Engineer: This site on the Transposase IS200 like protein from Salinivirgaceae mixes aromatic and aliphatic side chains with charges of both signs. How does a 90-residue minibinder cover the greasy parts while accommodating the charges?

The target is: MNIQTQSIYHIIFSTLNDENTLVKNGQRVLFKYIWEHLKNKNCELLRINGTANHLHLAVNISPIIPLDALIKDIKQSSTDFIGESHLFPTFAGWQDGYTAFTHSFKEKKELIDYIKKQEEYHQKSTFEEEISQLIKMHGLA

The starting binder is: QLSPFARALAKLIYEMYETDDFAEFDELASKFRRVLFSNGEDNREEFRDLVEALAEENPALAVLFVFMAKIVLNDGDEEFYQELYERAYQ

Modelled complex:
């Protein structure tokens, strides 16, 4: 029997100082870059979306890579890609830190749907309000 | 001006760029690789022609297509993509 794991994380991080640098057309390319990058790390990107100042990822991570190392790798590799491709002219890096929560398989569909609707969600709520609410929901505040 | 082969590549890259569905992206990427290396041959010269034609009208989009192909092919041929990038970006 091979190793069989399911470790679903909701990962959130923002641009430096929450600046609105991630223009929508560039997002199309960035998301595919991150998807291919995670495949090469034996991690399954279930969904990615975002706004001009932050990203949400749902990832089924490989059992052999620490979460912190994976997030740092995504940030570094995407920073290098953005710079090389000139994808976002005003991008100045990612903000230090991240928010991440585990989810069960039963919660997978609801998590994916939440991530899909980021534009709609942020018509009514700020990024700070979203993070505060998620932290409370997951028992950290 | 573009061959039928180059037009097929252009359609595939455009669809890969447009989609927000990763299952669809993966299928398109697989087809792009099969078309580019069809008949056991490396047809990257046809992709070069596509990039040059696109760059005349929309250099920024041509650069994005070069990096889209680099992502999908993941072949480490940095010299090839650097050449295309320079042609498209100028």
């Amino acid at each position: 029997m091979n190793i069989q794991t399911q470790s679903i994380y909701h990962i959130i991080f923002s641009t430096l100082n929450d600046e609105n640098t991630l223009v929508k057309n560039g997002q199309r390319v960035l998301f595919k870059y991150i998807w291919e990058h995670l495949k090469n790390k034996n991690c399954e990107l279930l969904r990615i979306n975002g706004t001009a100042n932050h990203l949400h990822l749902a990832v089924n991570i490989s059992p052999i890579i620490p979460l912190d190392a994976l997030i740092k790798d995504i940030k570094q590799s995407s920073t290098d890609f953005i710079g090389e491709s000139h994808l976002f002219p005003t991008f100045a890096g990612w903000q230090d830190g991240y928010t991440a929560f585990t989810h069960s398989f039963k919660e997978k569909k609801e998590l994916i749907d939440y991530i899909k609707k980021q534009e709609e969600y942020h018509q009514k709520s700020t990024f700070e309000e979203e993070i505060s609410q998620l932290i409370k929901m997951h028992g950290l505040a | 001006q573009l061959s039928p082969f180059a037009r097929a590549l252009a359609k595939l890259i455009y669809e890969m760029y447009e989609t927000d569905d990763f299952a669809e992206f993966d299928e398109l990427a697989s087809k792009f690789r099969r078309v580019l290396f069809s008949n056991g041959e490396d047809n990257r010269e046809e992709f070069r022609d596509l990039v040059e034609a696109l760059a005349e009208e929309n250099p920024a989009l041509a650069v994005l297509f070069v990096f889209m192909a680099k992502i999908v092919l993941n072949d480490g041929d940095e010299e090839f993509y650097q050449e295309l990038y320079e042609r498209a970006y100028q």

Analyst: It lays helices against the site, mixing nonpolar packing with salt bridges. Every structure and outcome here comes from computational prediction, with nothing measured in a lab.

Engineer: If we swap in Y17D, E18D and F22W together, does the binder hold the target any differently?

Analyst: Yes, it is predicted to lose hold. Binder F22 packs against target F31, W35, L45 and I48, whereas tryptophan keeps only W35. D17 trades packing on target R28 and V29 and a backbone hydrogen bond to K32 for a salt bridge to R28, which position 18 loses. Reduced packing may be the cost, but no single swap can be blamed.

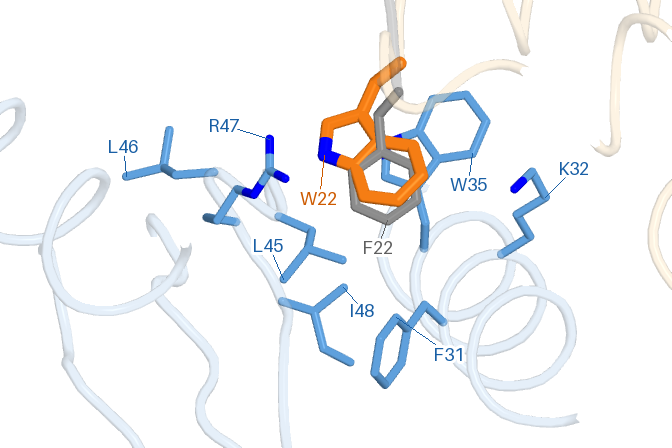
F22W beside target F31, W35, L45 and I48, with the old side chain gray, the new one orange and target residues blue. Throughout, dashed lines are the polar contacts of just the one model drawn; a bond that most other predictions lack is treated as absent in the text.

Engineer: In what direction, if any, would D26E move binding?

Analyst: Predicted binding stays put. In binder helix 2, either acid rests on target W35 and pairs with K39. Glutamate avoids the nearby like charge of target E36, without apparent benefit here. The start remains the incumbent.

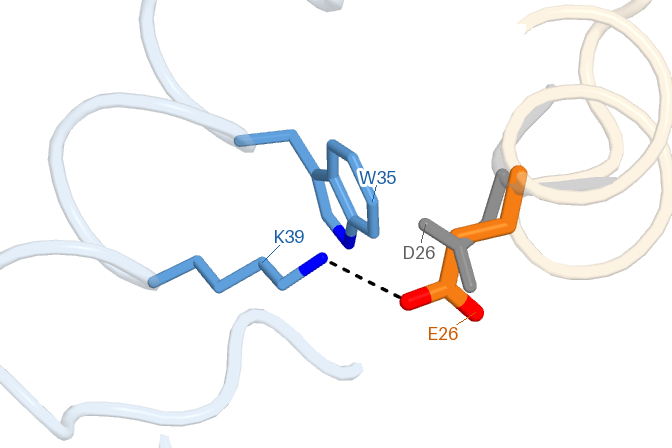
D26E with target W35 and K39.

Engineer: Does the mutant with F25Y, L64R and M68Q bind less or more avidly than the incumbent?

Analyst: Far less avidly, by prediction, and the model cannot place it reliably. The original residues cover target V29, K32, W35 and E36. All three swaps add polarity, which plausibly spoils that packing.

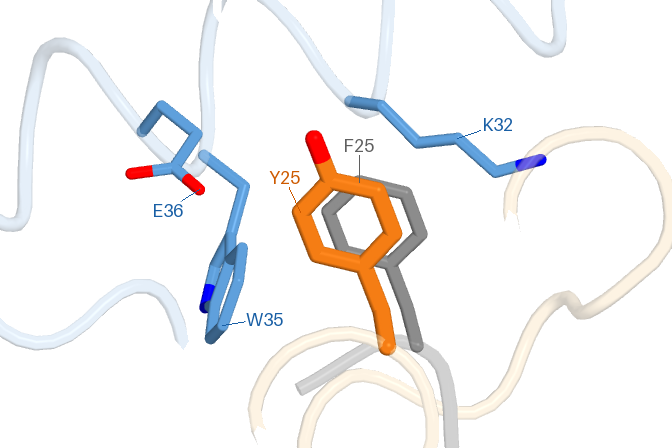
F25Y with target K32, W35 and E36.

Engineer: Does N74G change the binder's hold?

Analyst: Not really; the predicted hold is as before. This loop asparagine only grazes target N40, so glycine probably has little to lose.

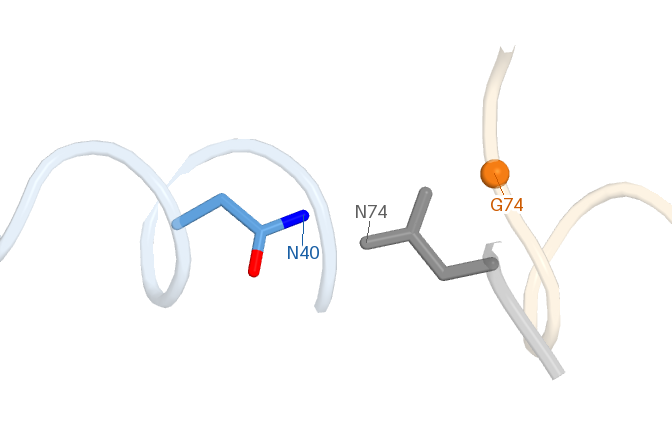
N74G near target N40.

Engineer: Which way would Y85W move binding?

Analyst: Neither way, in the model. The tyrosine in binder helix 5 packs against and hydrogen-bonds to target H86. Tryptophan settles on target S85 instead, perhaps an even trade.

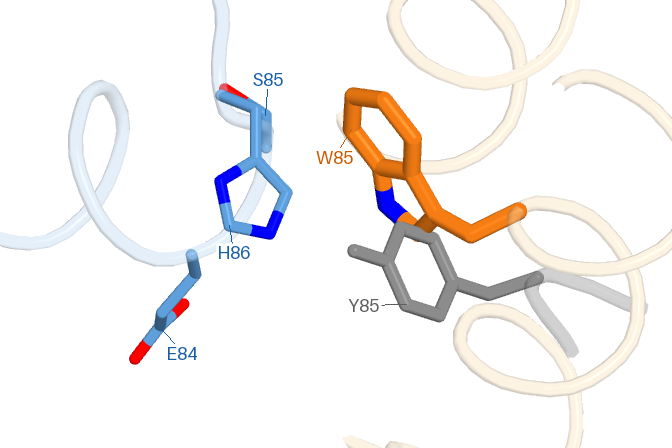
Y85W with target E84, S85 and H86.

Engineer: Is the I71V mutant less or more avid?

Analyst: More avid, as computed, so it becomes the incumbent. Valine in helix 4 keeps isoleucine's contacts with target Y33, E36 and F81 and adds K32. The smaller side chain may let the helix seat better. Elsewhere, binder E18 gains a backbone hydrogen bond to target R28, while binder Y85 loses its hydrogen bond to target H86.

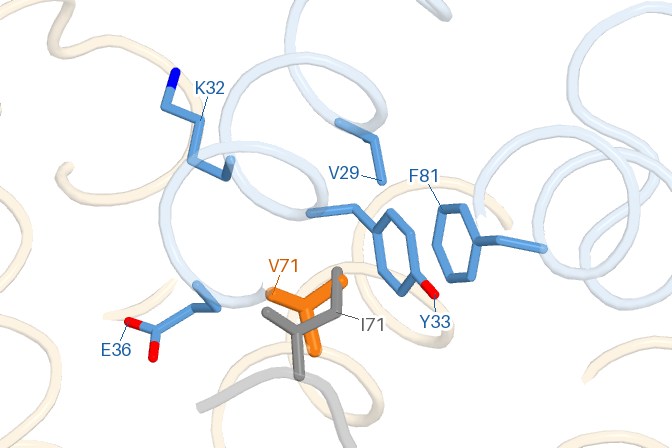
I71V among target K32, Y33, E36 and F81.

Engineer: With E18M added, does the binder hold on differently?

Analyst: Yes, it is predicted to hold on better, and we keep the swap. In helix 1, methionine gives up the salt bridge to target R28 but packs against it and retains the backbone hydrogen bond. Arginine has a greasy stem, and covering it may be worth more than an exposed ion pair.

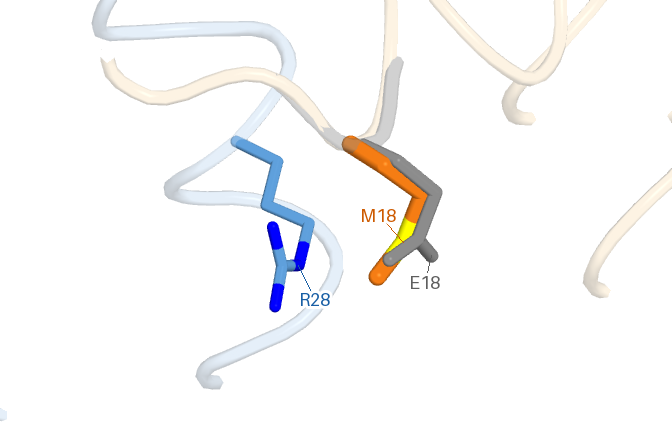
E18M beside target R28.

Engineer: Would L73I push binding up or down?

Analyst: It stays level in the prediction. Neither side chain at this helix 4 position makes lasting contact with the target.

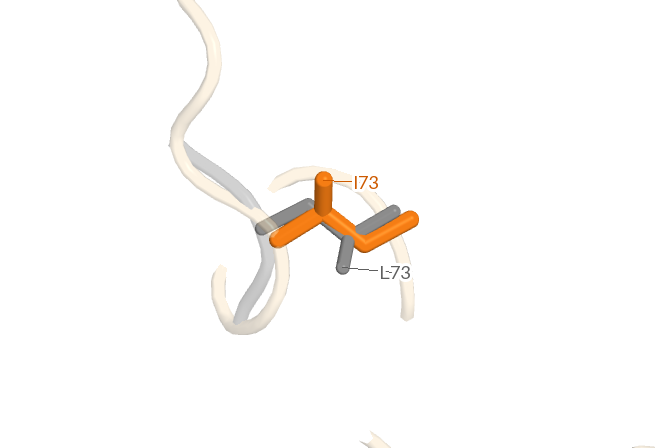
L73I, with no target residue close enough to draw.

Engineer: How avidly does the Y85P mutant bind beside the incumbent?

Analyst: Much less avidly, the model says. Tyrosine's packing on target H86 gives way to a glancing touch on target S85, and binder M18 comes off target R28. Proline lacks a backbone NH and may also distort helix 5.

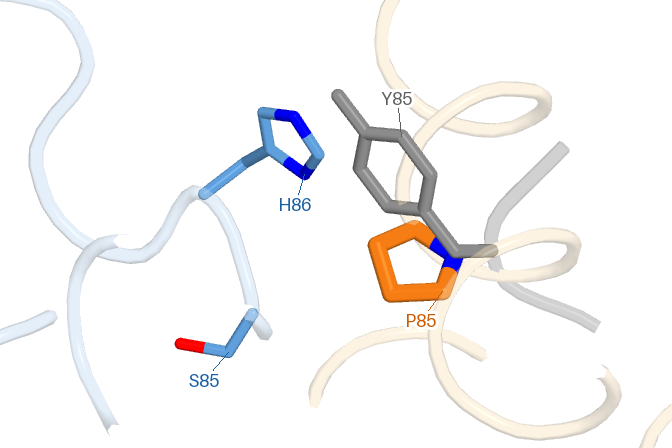
Y85P with target S85 and H86.

Engineer: Does K70R alter the hold?

Analyst: Yes, the predicted hold weakens. Arginine in helix 4 keeps the salt bridge to target E84 and adds packing on E84 and F81. However, binder Y17, M18 and L64 lose contacts with target N25, R28 and V29, respectively. The bulkier group may unsettle the wider fit.

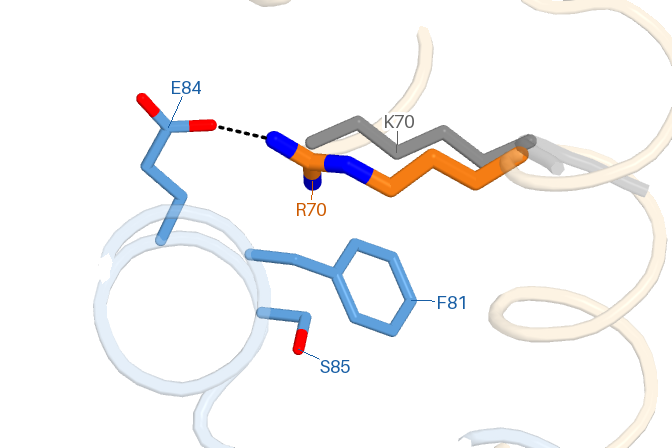
K70R with target F81, E84 and S85.

Engineer: In what direction would Y85F take binding?

Analyst: Sharply downward, by prediction. The ring moves from target H86 to S85. Tryptophan makes that move harmlessly in the starting design, and the incumbent's tyrosine already lacks its hydrogen bond to H86, so the contacts don't explain this drop.

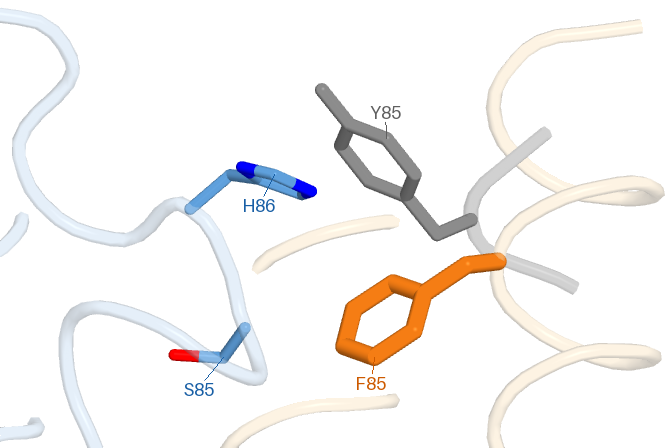
Y85F with target S85 and H86.

Engineer: On the incumbent carrying I71V and E18M, is D26E less or more avid?

Analyst: More avid in the model, and it carries forward. Glutamate keeps the salt bridge to target K39, leaves W35 and escapes the like charge of E36. The pose shifts, bringing binder A60 onto target N25 and binder V63 onto target S85. Since the same swap is neutral at the start, its value seems to depend on the surrounding design.

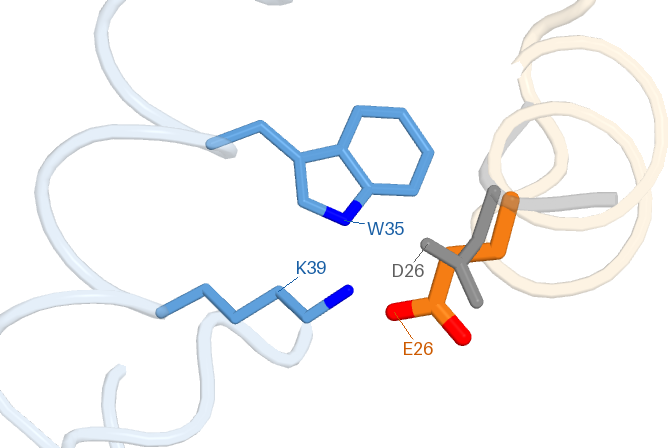
D26E beside target W35 and K39.

Engineer: If we swap in F25L, N58M and E86R, does the hold change?

Analyst: Yes, the predicted hold improves, making this mutant the incumbent. L25 covers target K32 and W35 as phenylalanine does. Loop residue M58 packs on target N25, which asparagine only brushes. Binder R86 largely lets go of target H86, while binder D20 gains a salt bridge to target R47 and binder M18 stops packing on target R28. The credit belongs to the swaps as a group.

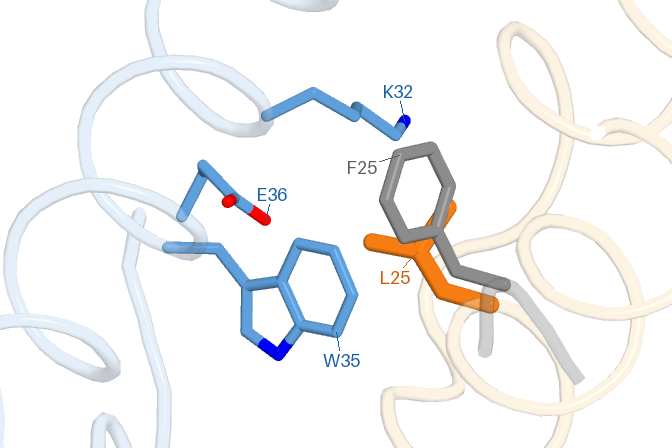
F25L with target K32, W35 and E36.

Engineer: Where would T19V move binding?

Analyst: Nowhere, as computed. This loop position hydrogen-bonds to target K32 through its backbone, which valine does equally well.

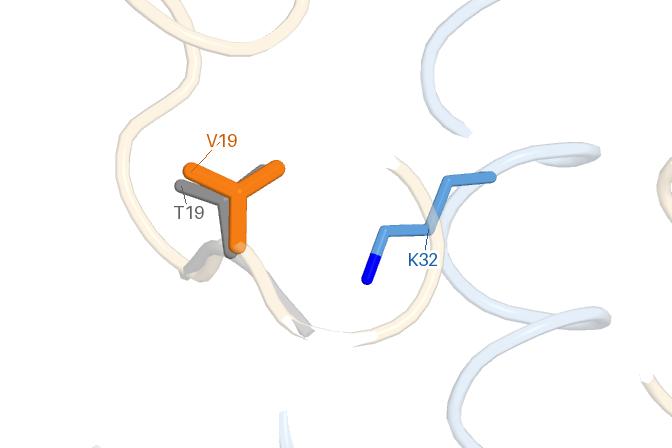
T19V beside target K32.

Engineer: Does the F22E, F67H and K70Y mutant bind less or more avidly?

Analyst: Far less avidly in the prediction, with no trustworthy pose. Binder F22 covers target W35, L45 and L46, binder F67 covers target Y33, E36 and F81, and binder K70 pairs with target E84. Making both greasy anchors polar while removing a charge partner probably costs too much, though their shares are unknown.

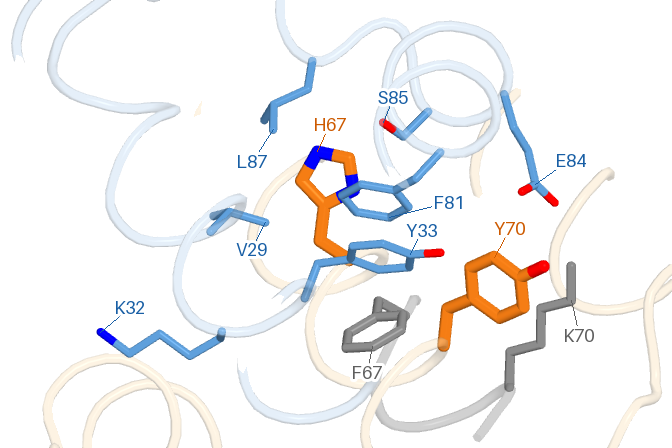
F67H and K70Y laid onto the earlier design's pose, with target Y33, F81 and E84.

Engineer: With A60L, L64R and K70R, does the binder hold on any differently?

Analyst: Yes, its predicted hold is much weaker. L60 loses alanine's contact with target N25. R64 still packs on target V29 and reaches N25, and R70 still pairs with target E84. The pose shifts, and binder D20 loses its salt bridge to target R28. Added bulk along helix 4 may be responsible, though only K70R is also assessed alone.

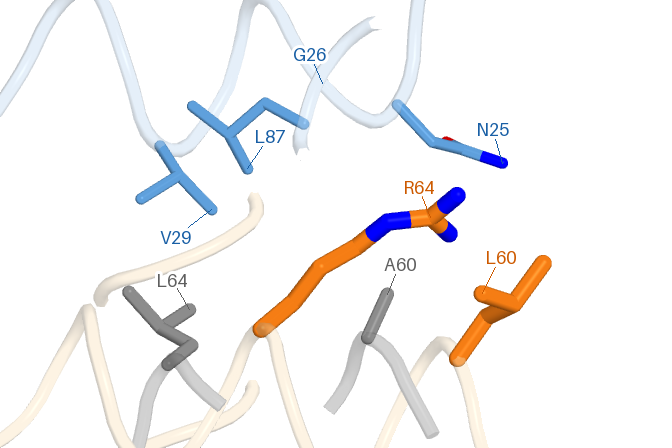
L64R and A60L near target N25 and V29, with the old binder laid onto the new pose.

Engineer: Which design is best overall?

Analyst: The one carrying E18M, F25L, D26E, N58M, I71V and E86R. It has a confidently modelled interface and is predicted to bind far better than the start.

Its sequence is: QLSPFARALAKLIYEMYMTDDFAELEELASKFRRVLFSNGEDNREEFRDLVEALAEEMPALAVLFVFMAKVVLNDGDEEFYQELYRRAYQ

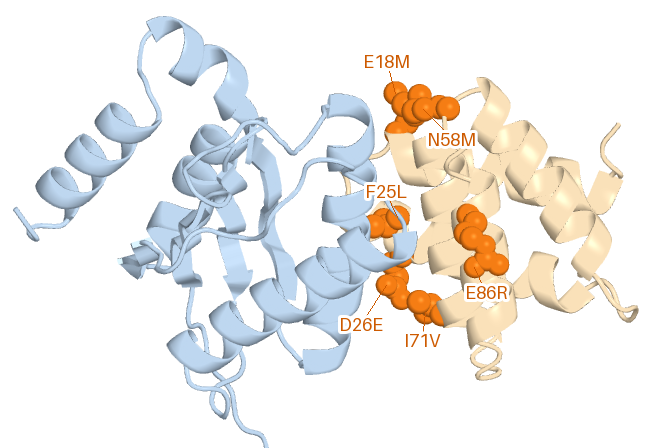
The final complex, with the target pale blue, the binder pale orange and side chains that differ from the start as orange spheres.

Engineer: What does this target want from a binder?

Analyst: The predictions favor nonpolar cover from binder F22 on target W35, L45 and L46, L25 on target K32 and W35, L64 on target V29, and F67 on target Y33 and F81. They prefer compact valine at binder position 71, methionine at 18 and tyrosine at 85.

Binder residues 16 to 19 supply backbone hydrogen bonds to target R28 and K32, with Y17 also packing on R28 and V29. Charges pair up too: binder D20 with target R28 and R47, binder E26 with target K39, and binder K70 with target E84.

The predictions disfavor arginine at binder position 70 and proline or phenylalanine at 85. On the evidence of grouped swaps only, they also warn against making the nonpolar anchors polar or crowding positions 60 and 64.